Designing a nanobody against tRNA (guanine-N(7)-)-methyltransferase

The target, tRNA (guanine-N(7)-)-methyltransferase: MSSHPPIRSYVLRQGYFSNAQRHAYESLLPRYGIPLTEEPVDLDSIFGRTAPGILEIGSGMGETTAEIARQHPEKDFIAIEVHAPGIGSLLGQIEKHRLTNLRIIPHDAKLVLQQMFTSESLDGIHIFFPDPWPKARHHKRRLIQPDFVSLLCDRLKPGGYLHIATDWEDYATHILHVLRSEERFVNTAVDYAARPAYRPLTKFEQRGMKLGHTIRDIIFTRTA

The starting nanobody, numbered sequentially along the chain: EVQLVESGGGLVQPGRSLTLSCAASGFTFSRYLMGWYRQAPGKQRELVAAIGNLITNYADSVKGRFTISRDNAKNSIYLQMNSLRPEDTALYYCARKRSSSRSGAKNVWGQGTQVTVSS

Every structure, gain and loss described here is computed rather than measured.

1. What does Y32N/L54K do, given that the binder's Tyr32 in CDR1 has no steady contact, while Leu54 in CDR2 rests against target Pro52, Asp123 and Tyr161? It brings a large predicted loss, and the starting sequence remains the working design. No reliable pose emerges. Lysine may suit that partly hydrophobic patch poorly, but either substitution could be responsible.

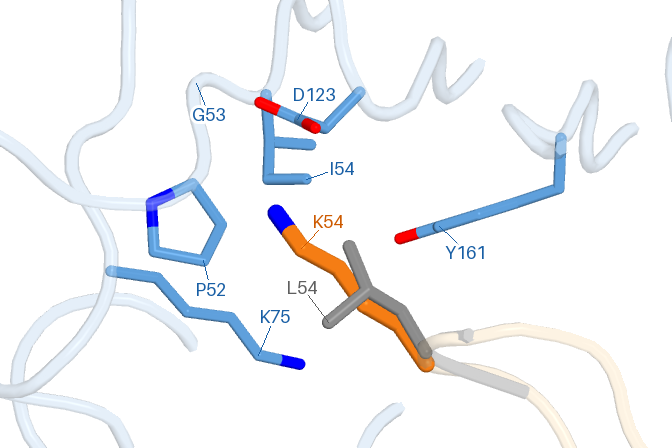
L54K laid onto the earlier pose, with the old side chain gray, the new one orange, and target residues including Pro52, Asp123 and Tyr161 blue. In every panel, a dashed line is a polar contact in that particular model; the text counts only contacts that most of the models share.

2. What about S100T/S103T in CDR3, where Ser100 hydrogen-bonds to the backbone of target Glu183 and Ser103 has no lasting partner? The modelled interface improves, and this becomes the working design. Thr100 lies against target Asn187, while Thr103 stays free. Binder Arg98 now bonds to the Glu183 backbone, although Arg102 loses its salt bridge to that residue. Threonine's branched side chain may settle the loop differently.

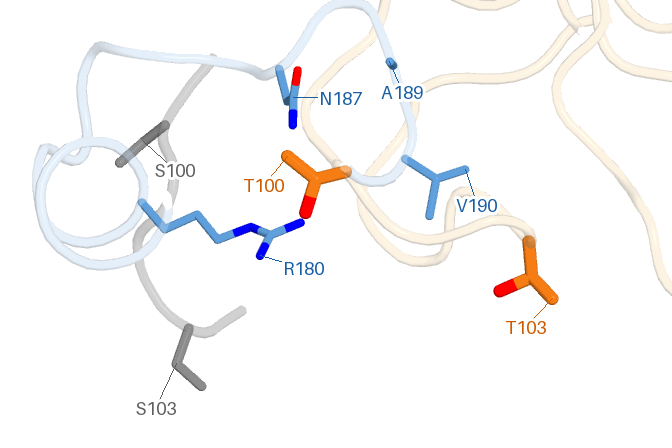
S100T/S103T near target Asn187 and Ala189, with the old binder laid onto the new pose.

3. How does S99D/R102K fare, when CDR3's Ser99 only grazes target Val186 and Arg102 leans on target Val190? It is computed to be unfavorable and is dropped. Asp99 scarcely reaches target Ala224, and Lys102 holds no steady contact. Keeping the positive charge may not be enough to replace arginine's packing.

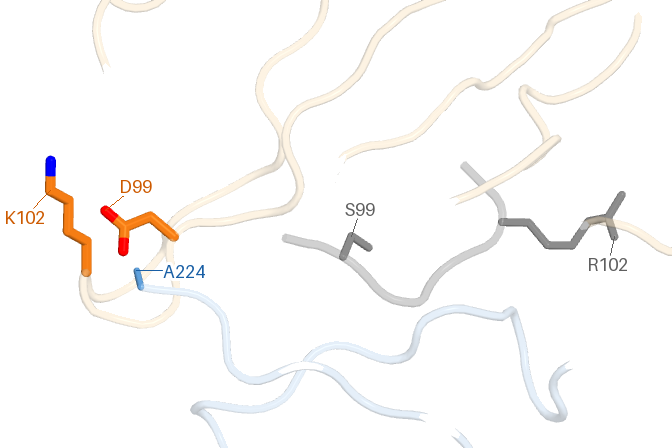
S99D/R102K near target Ala224, with the old binder laid onto the new pose.

4. Binder Asn57 hydrogen-bonds to the target backbone at Thr188 and Ala194, as Arg98 does at Glu183, so what follows from N57I/R98Y? The modelled interface deteriorates sharply, and the working design stands. Ile57 keeps only a contact with target Ala193, and Tyr98 brushes target Val186. The lost hydrogen bonds are the likely cost, since backbone groups need well-placed polar partners.

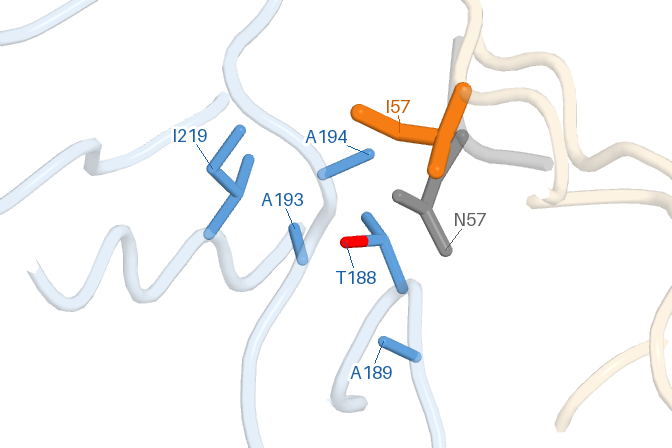
N57I beside target Thr188, Ala193 and Ala194.

5. What happens with Y32D/A50L, now that Tyr32 touches target Ala224 and CDR2's Ala50 sits against target Thr188? The pair is predicted to be strongly deleterious and is discarded. Without a dependable pose, contacts cannot explain this. Leucine may crowd a space sized for alanine, and aspartate may be a poor stand-in for an aromatic ring.

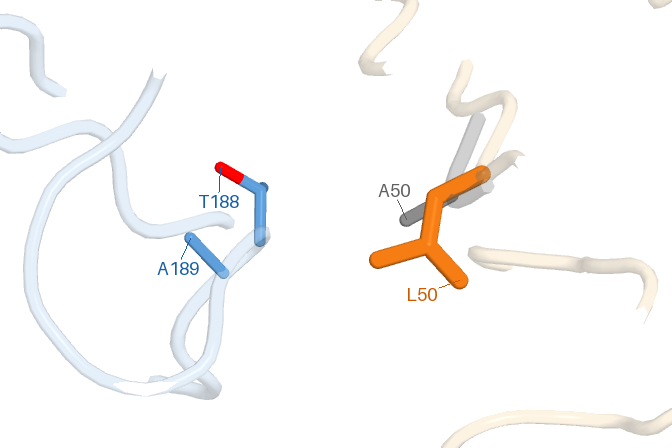
A50L beside target Thr188 and Ala189.

6. Does F29I/G52A matter, when neither Phe29 in CDR1 nor Gly52 in CDR2 steadily touches the target? It yields a predicted gain, and both substitutions join the working design. Ile29 remains out of contact, but Ala52 meets target Thr221, plausibly filling a small gap with its methyl group. Binder Asn53 now rests on target Gly159, and Arg31 shifts its backbone hydrogen bond from there to target Ala224. Neither substitution can be credited alone.

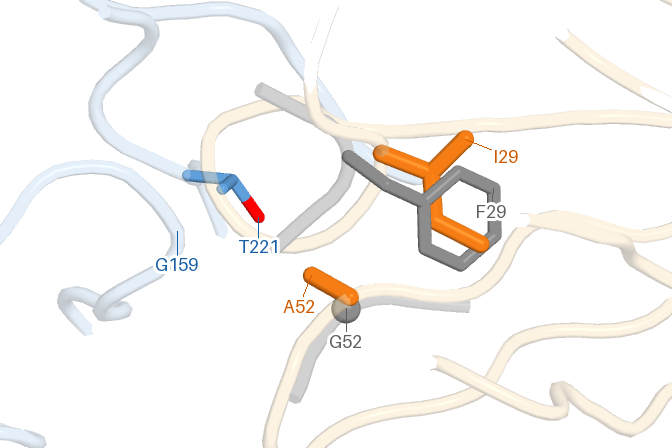
F29I/G52A with target Gly159 and Thr221.

7. In CDR1, Arg31 contacts target Pro158 and Ala224, and Tyr32 also touches Ala224, so how does R31I/Y32L turn out? A large predicted loss rules it out. Ile31 retains Pro158, but both positions let go of Ala224, and the backbone hydrogen bond disappears. The shorter aliphatic side chains seem less able to hold the target's C-terminal end.

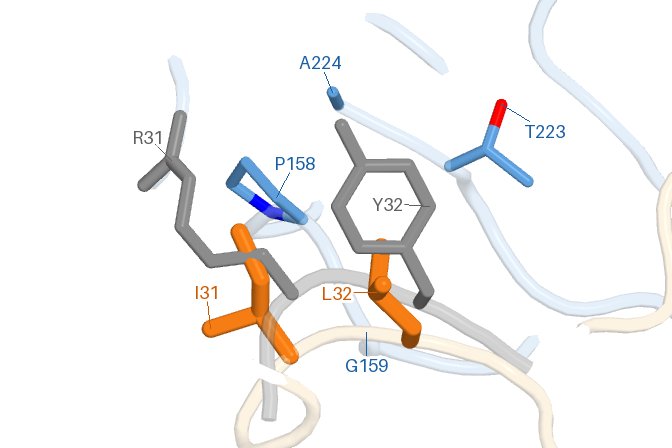
R31I/Y32L beside target Pro158 and Ala224.

8. What comes of Y32I/N53L, which replaces the ring against target Ala224 and the CDR2 amide against target Gly159? This design is computed to be unfavorable and is set aside. Ile32 finds no steady partner, Leu53 hardly reaches Gly159, and binder Arg31 releases Ala224. Added hydrophobicity apparently cannot make up for a poorer fit.

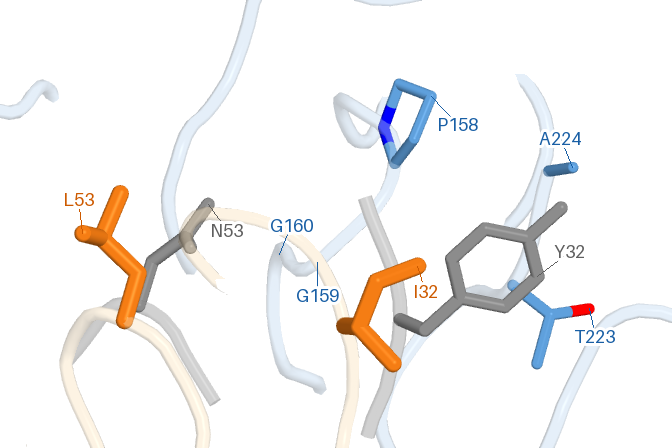
Y32I/N53L near target Gly159 and Ala224.

9. And what of Y32I/K97N, altering the same ring along with CDR3's Lys97, which lies against target Val186? The modelled interface deteriorates greatly, so neither substitution is kept. Ile32 again lacks a contact, Asn97 only skims Val186, and binder Arg31 trades target Pro158 and Ala224 for a salt bridge with Asp123. That bridge seems insufficient to repay the lost packing.

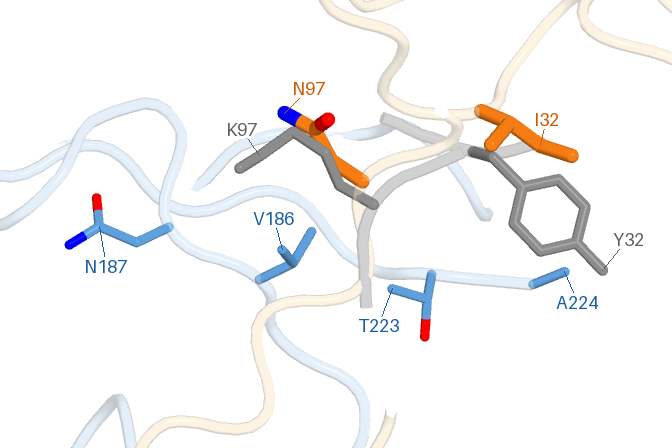
Y32I/K97N near target Val186 and Ala224.

10. Where does N53M/S99Y lead, with Asn53 resting on target Gly159 and Ser99 just reaching target Val186? The result is a predicted loss, leaving the working design unchanged. Met53 makes only glancing contact with Gly159, as Tyr99 does with target Phe185 and Val186. Like leucine, methionine may fit this glycine less well than a compact polar amide.

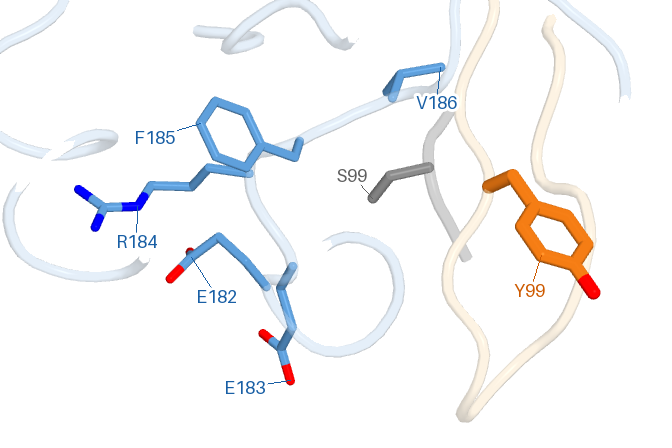
S99Y beside target Phe185 and Val186.

11. What is the effect of L33T/S99F, when CDR1's Leu33 spans target Val186, Thr188 and Thr221 and Ser99 is barely engaged? It is computed to be highly unfavorable and goes no further. Thr33 hydrogen-bonds to Thr221, and Phe99 lies against target Arg180 and Glu183. These additions probably cannot replace leucine's broad nonpolar coverage.

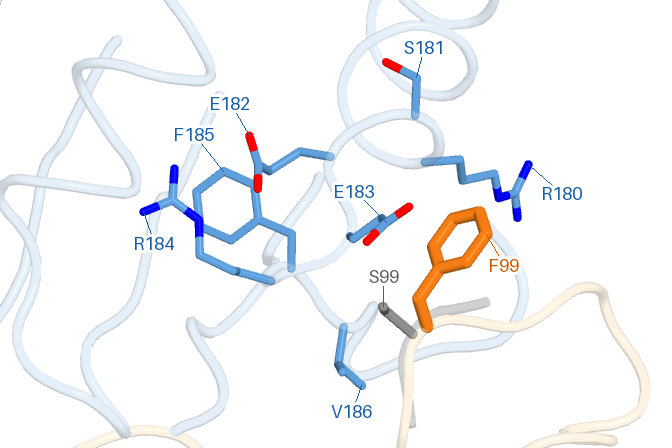
S99F near target Arg180 and Glu183.

12. How does K97I/S99D do, with Lys97 against target Val186 and Ser99 at that residue's fringe? It is predicted to be beneficial and becomes the working design. Both new residues only graze Val186, so their own contacts explain little. However, binder Arg98 gains target Thr223, and Thr100 settles against target Ala189 and bonds to its backbone, suggesting a repositioned CDR3. S99D also appears in the unfavorable third design, so its companion substitution or the surrounding sequence seems to matter.

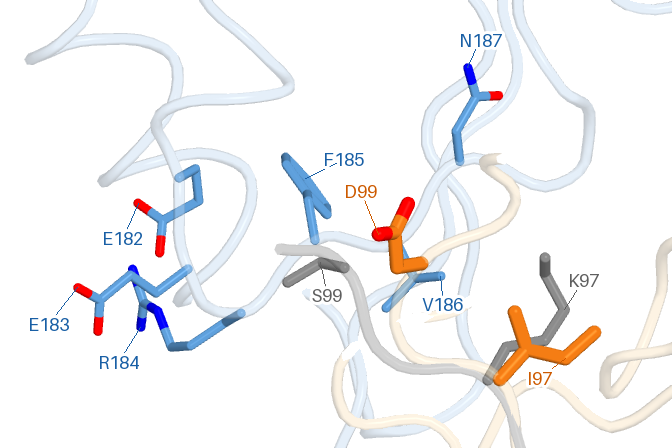
K97I/S99D beside target Glu183 and Val186.

13. What results from S30Y/A52Q, where CDR1's Ser30 lightly brushes target Pro158 and Gly159 and Ala52 sits on target Thr221? The predicted loss is large, and the pair is rejected. No trustworthy pose remains to show why. Glutamine may overfill a site that accommodates glycine or alanine, though the bulky tyrosine could also interfere.

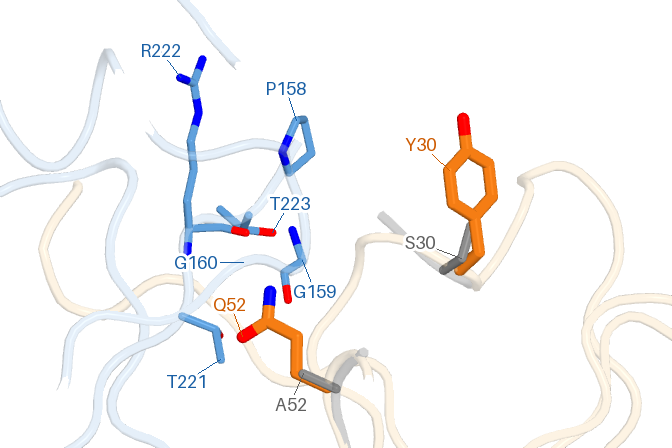
S30Y/A52Q laid onto the earlier pose, near target Pro158, Gly159 and Thr221.

14. What does L54A/T100S change, given that Leu54 lies against target Tyr161 and Thr100 both touches and hydrogen-bonds to target Ala189? It is predicted to be severely deleterious, and the working design stays. Ala54 loses steady contact, while Ser100 bonds to the target backbone at Asn187 and Ala189 but gives up the packing. Lost nonpolar contact likely outweighs the extra hydrogen bond.

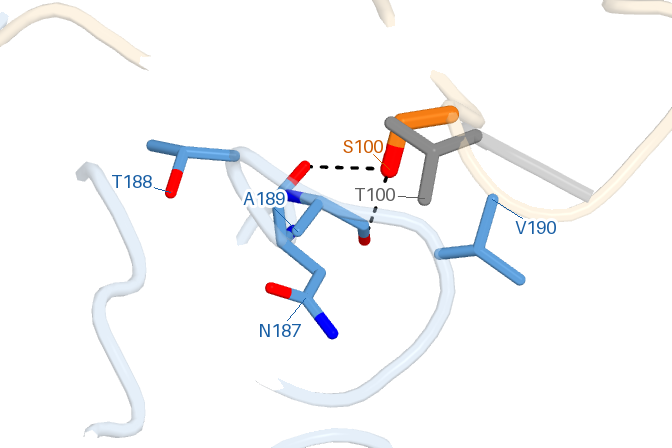
T100S beside target Asn187 and Ala189.

The best design carries F29I/G52A/K97I/S99D/S100T/S103T, with a confidently modelled interface and a large predicted gain over the start: EVQLVESGGGLVQPGRSLTLSCAASGFTISRYLMGWYRQAPGKQRELVAAIANLITNYADSVKGRFTISRDNAKNSIYLQMNSLRPEDTALYYCARIRDTSRTGAKNVWGQGTQVTVSS

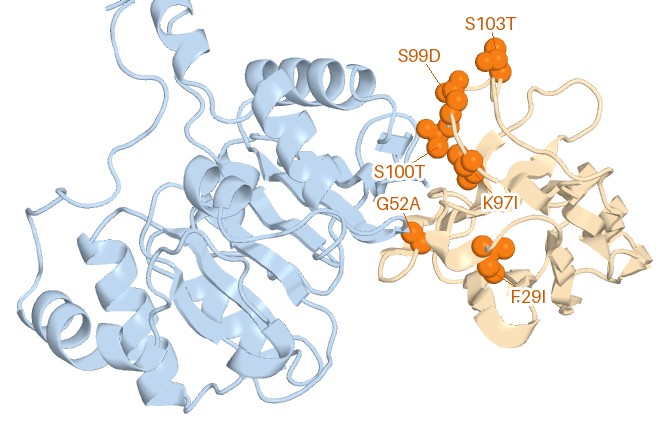
The whole final complex, with the target pale blue, the binder pale orange, and side chains that differ from the start as orange spheres.

What, then, does this target want from a binder? The predictions favor a hydrophobic center, with binder Leu33, Leu54 and Ile55 covering target Tyr161, Val186, Thr188, Tyr198 and Ile219, and a small Ala52 against target Thr221. Around it they favor polar residues that hydrogen-bond to the target backbone: binder Asn57 to Thr188, Arg98 to Glu183 and Thr100 to Ala189, and, through their own backbones, Arg31 to Ala224 and Asn53 to Gly159. They also favor keeping the binder's aromatic Tyr32, since every design replacing it fares worse.

The changes to avoid appear to be bulk at binder positions 50 and 52, shorter or polar side chains at 33 and 54, and hydrophobic replacements for the hydrogen-bonding residues. Because the substitutions all come in pairs, each of these preferences remains an inference.